The antibody Fv covers a helix and the neighboring strands of a SnoaL-like domain-containing protein from Bacteroidota. All structures and outcomes here are computed, and none has been tested experimentally.

Target: MDSTTTQETLHTIQNYLGALGQRDLEKLLTYFPENVDWLVPGNEEVAPWLGKKSTKKEVKAFFELLWANTEPLGAKIDHILAEDNHAVVTGEFSSRMTKTGKTYESLFSIHFTIENGLIIRYRLLEDSYGLVKALS

Starting Fv: VH: QVQLVQSGAEVKKPGASVKVSCKASGYTFIDSYMNWVRQAPGQGLEWMGDIDVEYNFKQYDKKFQGRVTMTRDTSISTAYMELSRLRSDDTAVYYCARVLREEGRFGSFDVWGQGTTVTVSS VL: DIQMTQSPSFLSASVGDRVTITCRASQGIRNRLAWYQQKPEKAPKRLIYAASNLHSGVPSRFSGSGSGTEFTLTISSLQPEDFATYYCQQYRILPLTFGQGTKLEIK

In silico complex, binder last:
């Protein structure tokens, strides 16, 4: 375990989460390379922002569509765990679905691989059944 | 003994900024979220936002978005709330209030600071 | 935002009385409800969290109940130090919101 690399990973994740929490899309996108290994699994027919993405342009589209369809009701970070260039963030969030007015509450985990201060691999796991229920 | 000790009263003119400090003691500062709540004279309590002390993650009520900044300095166990472009209706007592990380999602406030009176008058 | 409505806004009672204060949420908040006591010129003090859990050091004459949208704070036998303003607060979603308060006065 390289403590300097781990510290750099933690700094990248904290800055990314800060931009995410403020919904600062322009700044948030600076943490992704032009090509990225991205996946947020779930029912893409009900929640079209979900699924696999490969480019920064597609990541931008994910956030634009997500934020057009959800109102943030709060988030809490439980842990940020990092080792070398890998990190996991765990926590919870709540959102209101603008289409249905229903509240979606979910645990989450985000798994990152960082290279040169950029997120090259991203996996967001959440309660996909709960999302379908909230969107229906 | 767990304590939150806030900075002293402030008198400001409209358009100025105020920065209130909240020094924590008697517990591990990074194991908490620091919330800011205000109370106008004769009125109820109004939540302004919070900061995750460990991870520096911030969430503000939309009415203060763009005017409020919440920060912390873990080396001196102190949280700060800064409110800019002050108006007369920002006159209130401002409280810091702690939520322990172990409380789960969005907690209630188990410890409060003594309050800081901010008066905004021309 | 979730609106929290307390009733009554004012309550006059005597030492030894049993009193109940009600708090209603505009949306379901499960058990994510706290009660605070505030005396004049003092910060609020938490009495109850998670709707029914007594904060450590709070006398057992205080109790809370309810879930969903309807909640109560009960003081089984009023003491002189219990005359104060009481607030409920939801913490299911942001922004965190408080009831308008209930002032409990000596009769």
């Amino acid at each position: 375990m390289d403590s300097t690399t781990t510290q750099e990973t933690l700094h990248t994740i904290q800055n990314y989460l800060g931009a995410l929490g403020q919904r600062d899309l322009e700044k948030l996108l600076t943490y992704f390379p032009e090509n990225v290994d991205w996946l947020v699994p779930g029912n893409e027919e009900v929640a079209p922002w979900l699924g696999k993405k490969s480019t920064k342009k597609e990541v931008k589209a994910f956030f634009e569509l997500l934020w057009a369809n959800t109102e943030p009701l709060g988030a809490k970070i439980d842990h940020i765990l990092a080792e070398d260039n890998h990190a996991v963030v765990t926590g919870e969030f709540s959102s209101r679905m603008t289409k249905t007015g229903k509240t979606y509450e979910s645990l989450f985990s985000i798994h990152f691989t960082i290279e040169n201060g950029l997120i090259i691999r991203y996996r967001l796991l959440e309660d996909s059944y709960g999302l379908v229920k909230a969107l229906s | 003994q767990v304590q939150l000790v806030q900075s002293g009263a402030e008198v400001k003119k409209p358009g100025a900024s105020v920065k209130v400090s909240c020094k924590a003691s008697g517990y591990t500062f990074i194991d908490s979220y620091m919330n800011w709540v205000r109370q106008a004279p004769g009125q109820g309590l109004e939540w302004m936002g919070d900061i995750d002390v460990e991870y520096n993650f911030k969430q503000y009520d939309k009415k203060f978005q763009g005017r409020v900044t919440m920060t912390r300095d873990t080396s001196i166990s102190t949280a700060y709330m800064e409110l800019s472009r002050l108006r007369s209706d920002d006159t209130a007592v401002y409280y810091c209030a702690r939520v322990l990380r172990e409380e789960g999602r969005f907690g209630s406030f188990d410890v409060w600071g003594q309050g800081t009176t901010v008066t905004v008058s021309s | 935002d979730i609106q929290m409505t307390q009733s009554p806004s004012f309550l006059s009672a005597s030492v030894g009385d049993r009193v109940t204060i009600t708090c209603r949420a505009s949306q379901g908040i499960r058990n994510r409800l706290a009660w605070y006591q505030q005396k004049p010129e003092k910060a609020p003090k938490r009495l109850i969290y998670a709707a029914s859990n007594l904060h450590s050091g709070v006398p057992s004459r205080f109790s809370g109940s309810g879930s969903g949208t309807e909640f109560t704070l009960t003081i089984s036998s009023l003491q002189p130090e219990d005359f104060a303003t009481y607030y409920c607060q939801q913490y299911r979603i942001l922004p965190l919101t408080f009831g308008q308060g209930t002032k409990l006065e000596i009769k």

Numbering is sequential along each chain rather than by an antibody scheme. Each mutant is made from and compared with the parent sequence, the best design so far.

## Mutant 1: heavy-chain 55

With Y to I at heavy-chain position 55, predicted affinity probably falls. This CDR-H2 tyrosine lies against target I77, H79 and I80 and hydrogen-bonds to the I80 backbone. The mutant has no reliable pose, but isoleucine may cover this strand less well than a broad ring.

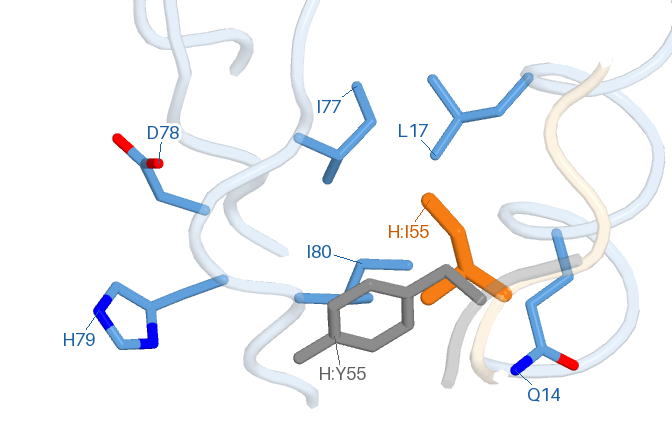
Y to I at heavy-chain position 55, with the old side chain gray, the new one orange, and target residues including I77, H79 and I80 blue. Throughout, dashed lines are the polar contacts of just the one model drawn; the text follows the consensus of the predictions, so the two can differ.

## Mutant 2: heavy-chain 105, light-chain 94

R to L at heavy-chain position 105, together with L to R at light-chain position 94, is disfavored by the calculation. In the parent sequence, heavy-chain R105 of CDR-H3 forms salt bridges with target E92 and E105, while light-chain L94 of CDR-L3 rests on target L73 and G74. The mutant cannot be placed confidently, and this comparison does not separate the two mutations.

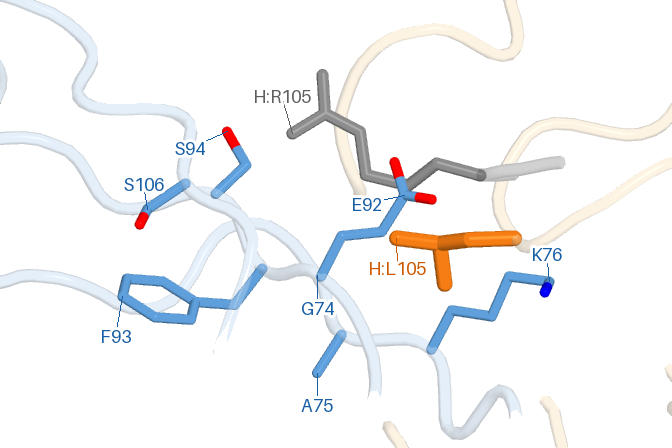
R to L at heavy-chain position 105, near target K76, E92 and S94.

## Mutant 3: heavy-chain 55

Y to S at heavy-chain position 55 is predicted to diminish binding. The new contacts are uncertain. Serine keeps a hydroxyl but is presumably too small to replace the ring against target I77, H79 and I80.

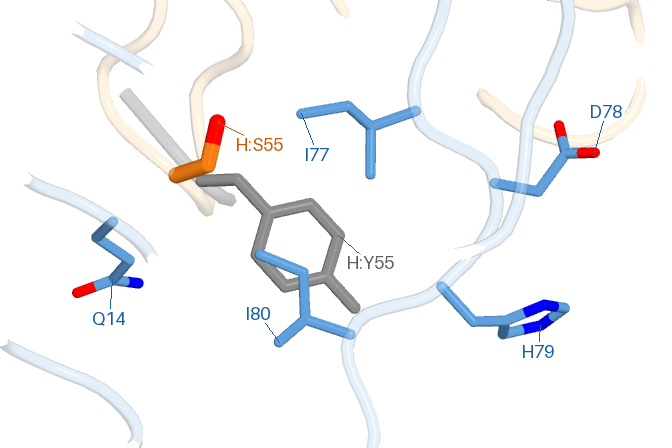
Y to S at heavy-chain position 55, overlaid on the parent pose beside target I77, H79 and I80.

## Mutant 4: heavy-chain 106

Predicted affinity falls with F to T at heavy-chain position 106. This CDR-H3 phenylalanine covers target G74 and A75, whose small size leaves the strand accessible to a flat ring. Threonine likely leaves that space unfilled, although no dependable pose confirms it.

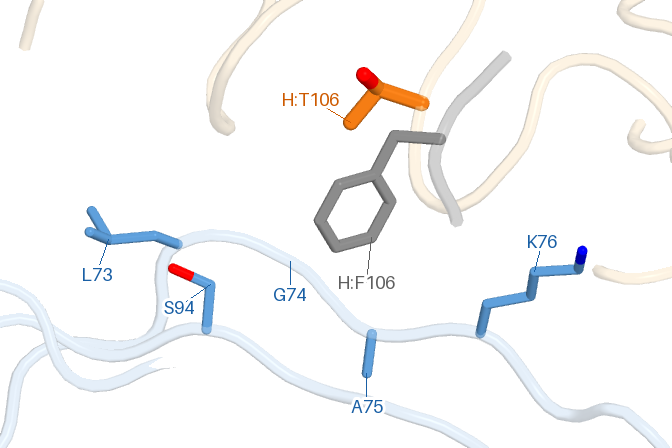
F to T at heavy-chain position 106, near target G74, A75 and K76.

## Mutant 5: heavy-chain 55 and 59

The heavy-chain pair Y to I at position 55 and Q to T at position 59 is disfavored by the calculation. Heavy-chain Q59, in CDR-H2, touches target G74 and A75 and hydrogen-bonds to the A75 backbone. Threonine may not reach that far, but the ring at position 55 is also gone and the binding geometry is unresolved.

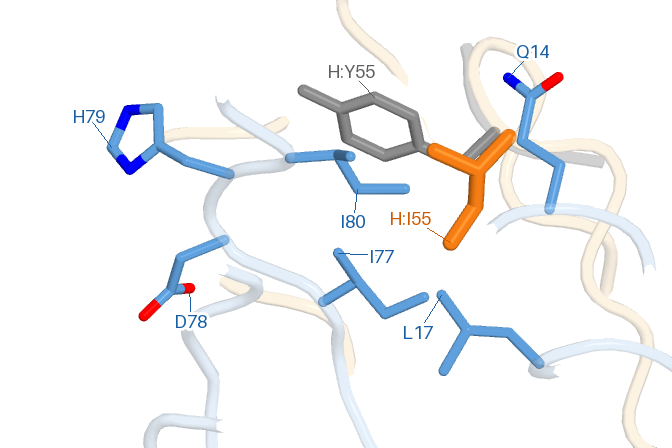
Y to I at heavy-chain position 55, overlaid on the parent pose near target I77, H79 and I80.

## Mutant 6: heavy-chain 59

Q to N at heavy-chain position 59 is predicted to diminish binding. Asparagine retains the amide but is one methylene shorter. Without a trustworthy pose, poor reach to the target A75 backbone remains an inference.

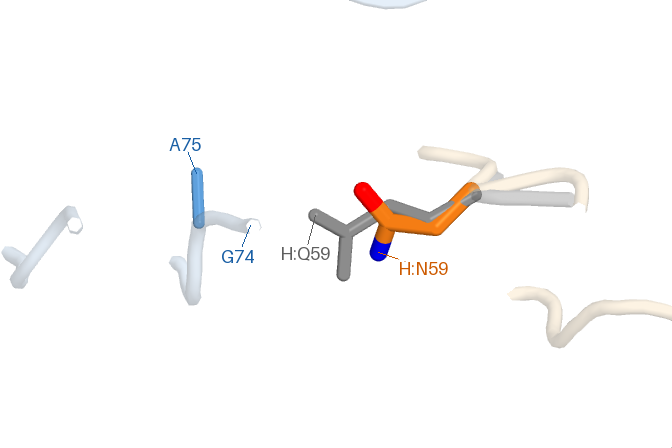
Q to N at heavy-chain position 59, beside target G74 and A75.

## Mutant 7: heavy-chain 105

With R to Y at heavy-chain position 105, predicted affinity rises sharply. Arginine makes salt bridges to target E92 and E105 and hydrogen bonds to S94 and the F93 backbone, whereas tyrosine only grazes target K76. These contacts do not explain the gain, though removing a positive charge near that lysine might help. This mutant becomes the parent sequence.

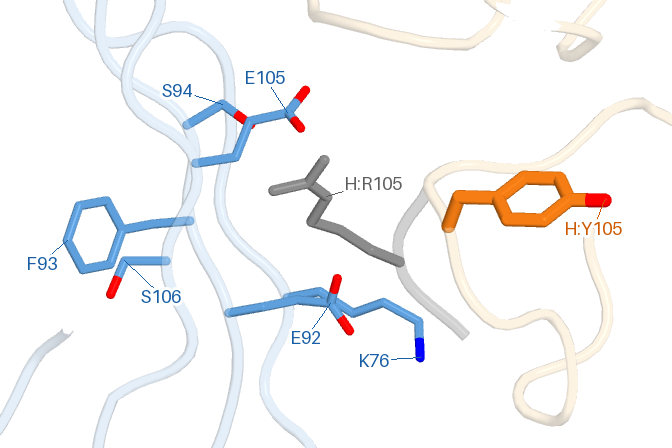
R to Y at heavy-chain position 105, near target K76, E92 and E105.

## Mutant 8: light-chain 94

The calculation disfavors L to I at light-chain position 94. Both residues contact target L73 and G74 and make a backbone-to-backbone hydrogen bond with L73, so the contacts offer no explanation. Isoleucine branches closer to the backbone and may fit less comfortably against the strand.

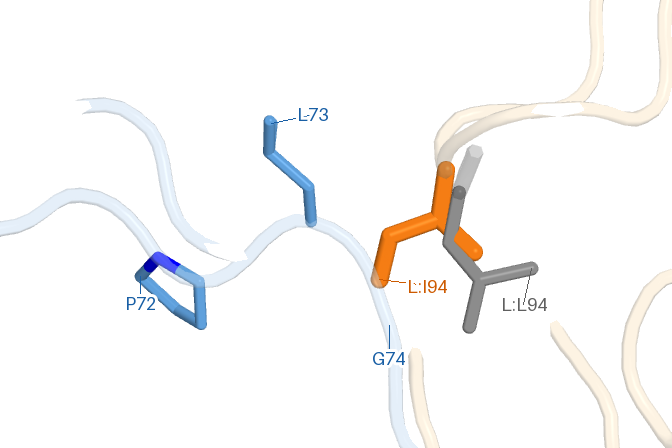
L to I at light-chain position 94, beside target P72, L73 and G74.

## Mutant 9: light-chain 94

Predicted affinity falls steeply with L to R at light-chain position 94, and no reliable pose emerges. A long, charged side chain seems ill suited to leucine's nonpolar seat on target L73 and G74. The same mutation may have contributed to the outcome of mutant 2.

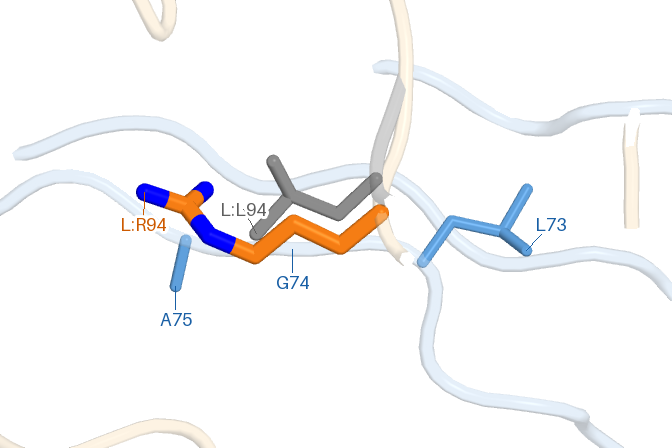
L to R at light-chain position 94, beside target L73, G74 and A75.

## Mutant 10: heavy-chain 34, light-chain 93

M to I at heavy-chain position 34, together with I to L at light-chain position 93, is predicted to boost binding. Position 34, in CDR-H1, has no persistent target contact before or after, and position 93, in CDR-L3, keeps touching target L73.

Elsewhere, the backbones of heavy-chain R101 and G104 gain hydrogen bonds to target K76, and heavy-chain Y105 gains one to the target G74 backbone. Heavy-chain F106 loses contact with target A75. CDR-H3 may be settling differently, but neither mutation can be credited alone. Both carry forward.

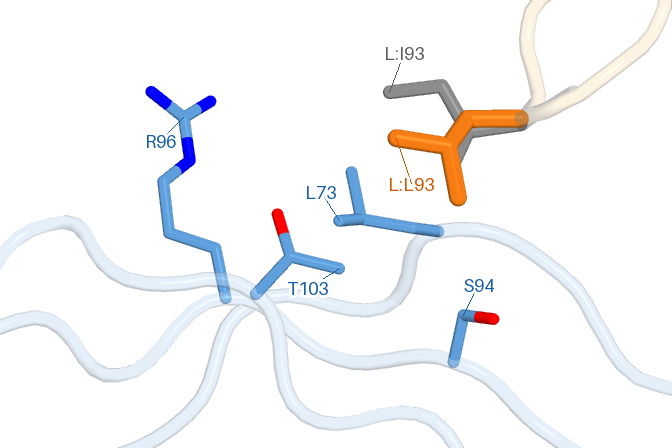
I to L at light-chain position 93, near target L73, S94 and R96.

## Mutant 11: heavy-chain 33 and 57

The heavy-chain pair Y to F at position 33 and F to Y at position 57 is strongly disfavored by the calculation. Position 33, in CDR-H1, stays against target K76. Position 57, in CDR-H2, keeps target G21, A75 and I77 and adds L17. Heavy-chain G104 loses its hydrogen bond to target K76, and heavy-chain F106 replaces Y105 against target A75.

Burying a hydroxyl in the nonpolar groove between helix and strand could be costly, but so could removing the one at position 33.

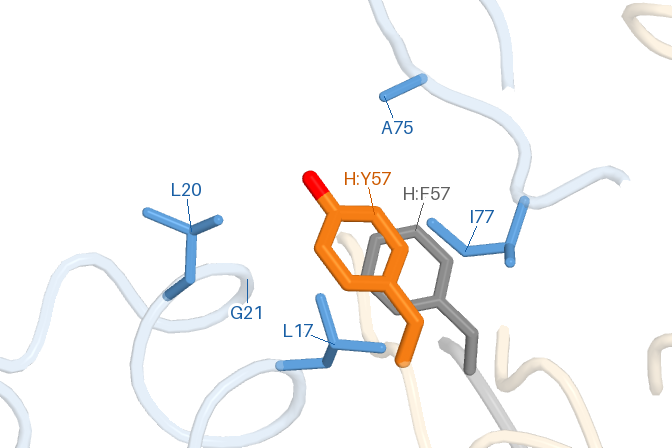
F to Y at heavy-chain position 57, among target L17, G21, A75 and I77.

## Mutant 12: heavy-chain 58 and 104

The heavy-chain pair K to P at position 58 and G to S at position 104 is favored by the calculation. In CDR-H2, lysine's backbone hydrogen bond to target Q22 gives way to proline resting on target G18 and G21. In CDR-H3, serine loses glycine's backbone hydrogen bond to target K76 and only brushes K76 and E92.

Heavy-chain E54 and N56 gain hydrogen bonds to target Q14, while heavy-chain Q65, R101 and Y105 lose those to target Q22, K76 and G74, respectively. Proline plausibly suits the flat, glycine-lined helix face, though its effect is not isolated. Both mutations join the parent sequence.

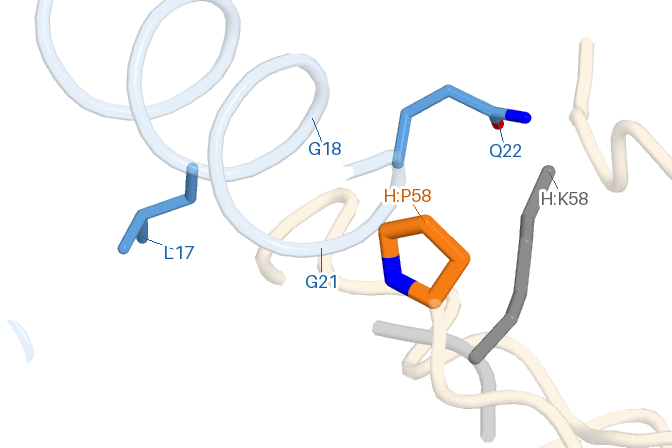
K to P at heavy-chain position 58, beside target G18, G21 and Q22.

## Mutant 13: heavy-chain 55

Y to F at heavy-chain position 55 leaves predicted affinity essentially unchanged. Phenylalanine keeps target I77, H79 and I80 and adds D78, while heavy-chain Y33 and Y105 lose contacts with target K76. Taken with the isoleucine and serine mutants, this suggests that the ring matters more than the hydroxyl. The parent sequence keeps tyrosine.

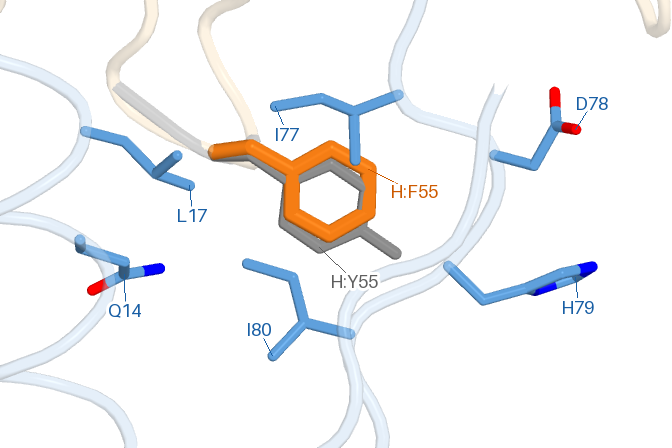
Y to F at heavy-chain position 55, along target I77, D78, H79 and I80.

## Mutant 14: heavy-chain 52 and 105

With D to I at heavy-chain position 52 and Y to T at heavy-chain position 105, predicted affinity falls. In CDR-H2, isoleucine sits against target I77, which aspartate hardly reaches. Threonine preserves tyrosine's backbone hydrogen bond to target K76. Heavy-chain Y55 gains a hydrogen bond to the target D78 backbone, but heavy-chain T69 and R101 lose theirs to target Q22 and I77, respectively. Those losses may outweigh the added packing, and either mutation could be responsible.

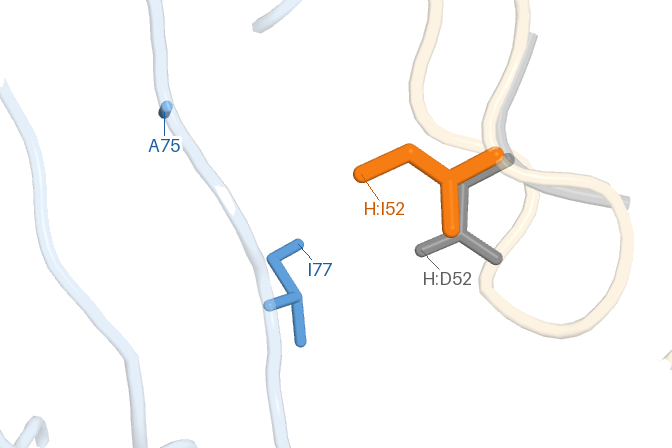
D to I at heavy-chain position 52, near target A75 and I77.

## What this target wants

Mutant 12 is the best design, with predicted affinity far above the start. It carries heavy-chain I34, P58, S104 and Y105 and light-chain L93.

Final Fv: VH: QVQLVQSGAEVKKPGASVKVSCKASGYTFIDSYINWVRQAPGQGLEWMGDIDVEYNFPQYDKKFQGRVTMTRDTSISTAYMELSRLRSDDTAVYYCARVLREESYFGSFDVWGQGTTVTVSS VL: DIQMTQSPSFLSASVGDRVTITCRASQGIRNRLAWYQQKPEKAPKRLIYAASNLHSGVPSRFSGSGSGTEFTLTISSLQPEDFATYYCQQYRLLPLTFGQGTKLEIK

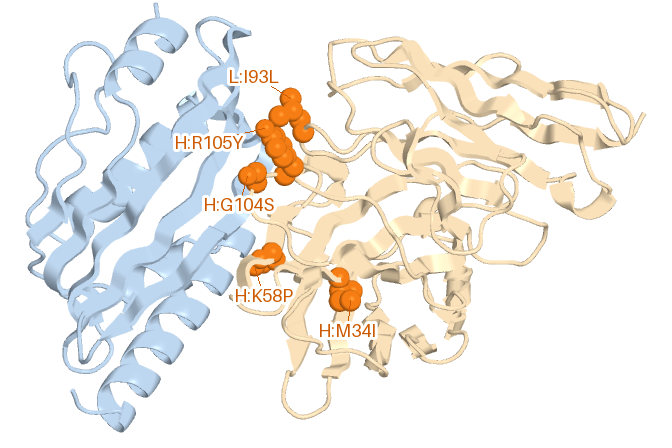
The final complex, with the target pale blue, the binder pale orange, and side chains that differ from the start as orange spheres.

Along the target strand from L73 to I80, the predictions favor close packing combined with hydrogen bonds to the backbone. That means aromatic rings at heavy-chain 55 and 106, glutamine at heavy-chain 59 and leucine at light-chain 94. At heavy-chain 105 they strongly prefer tyrosine to arginine, despite the acidic target residues nearby.

Other preferences rest on paired mutations: heavy-chain Y33 against target K76, heavy-chain F57 between helix and strand, heavy-chain P58 over the helix glycines, and light-chain L93 on target L73.

The predictions argue against shrinking the rings at heavy-chain 55 or 106, shortening heavy-chain 59, moving a hydroxyl from heavy-chain 33 to 57, and placing arginine or even isoleucine at light-chain 94.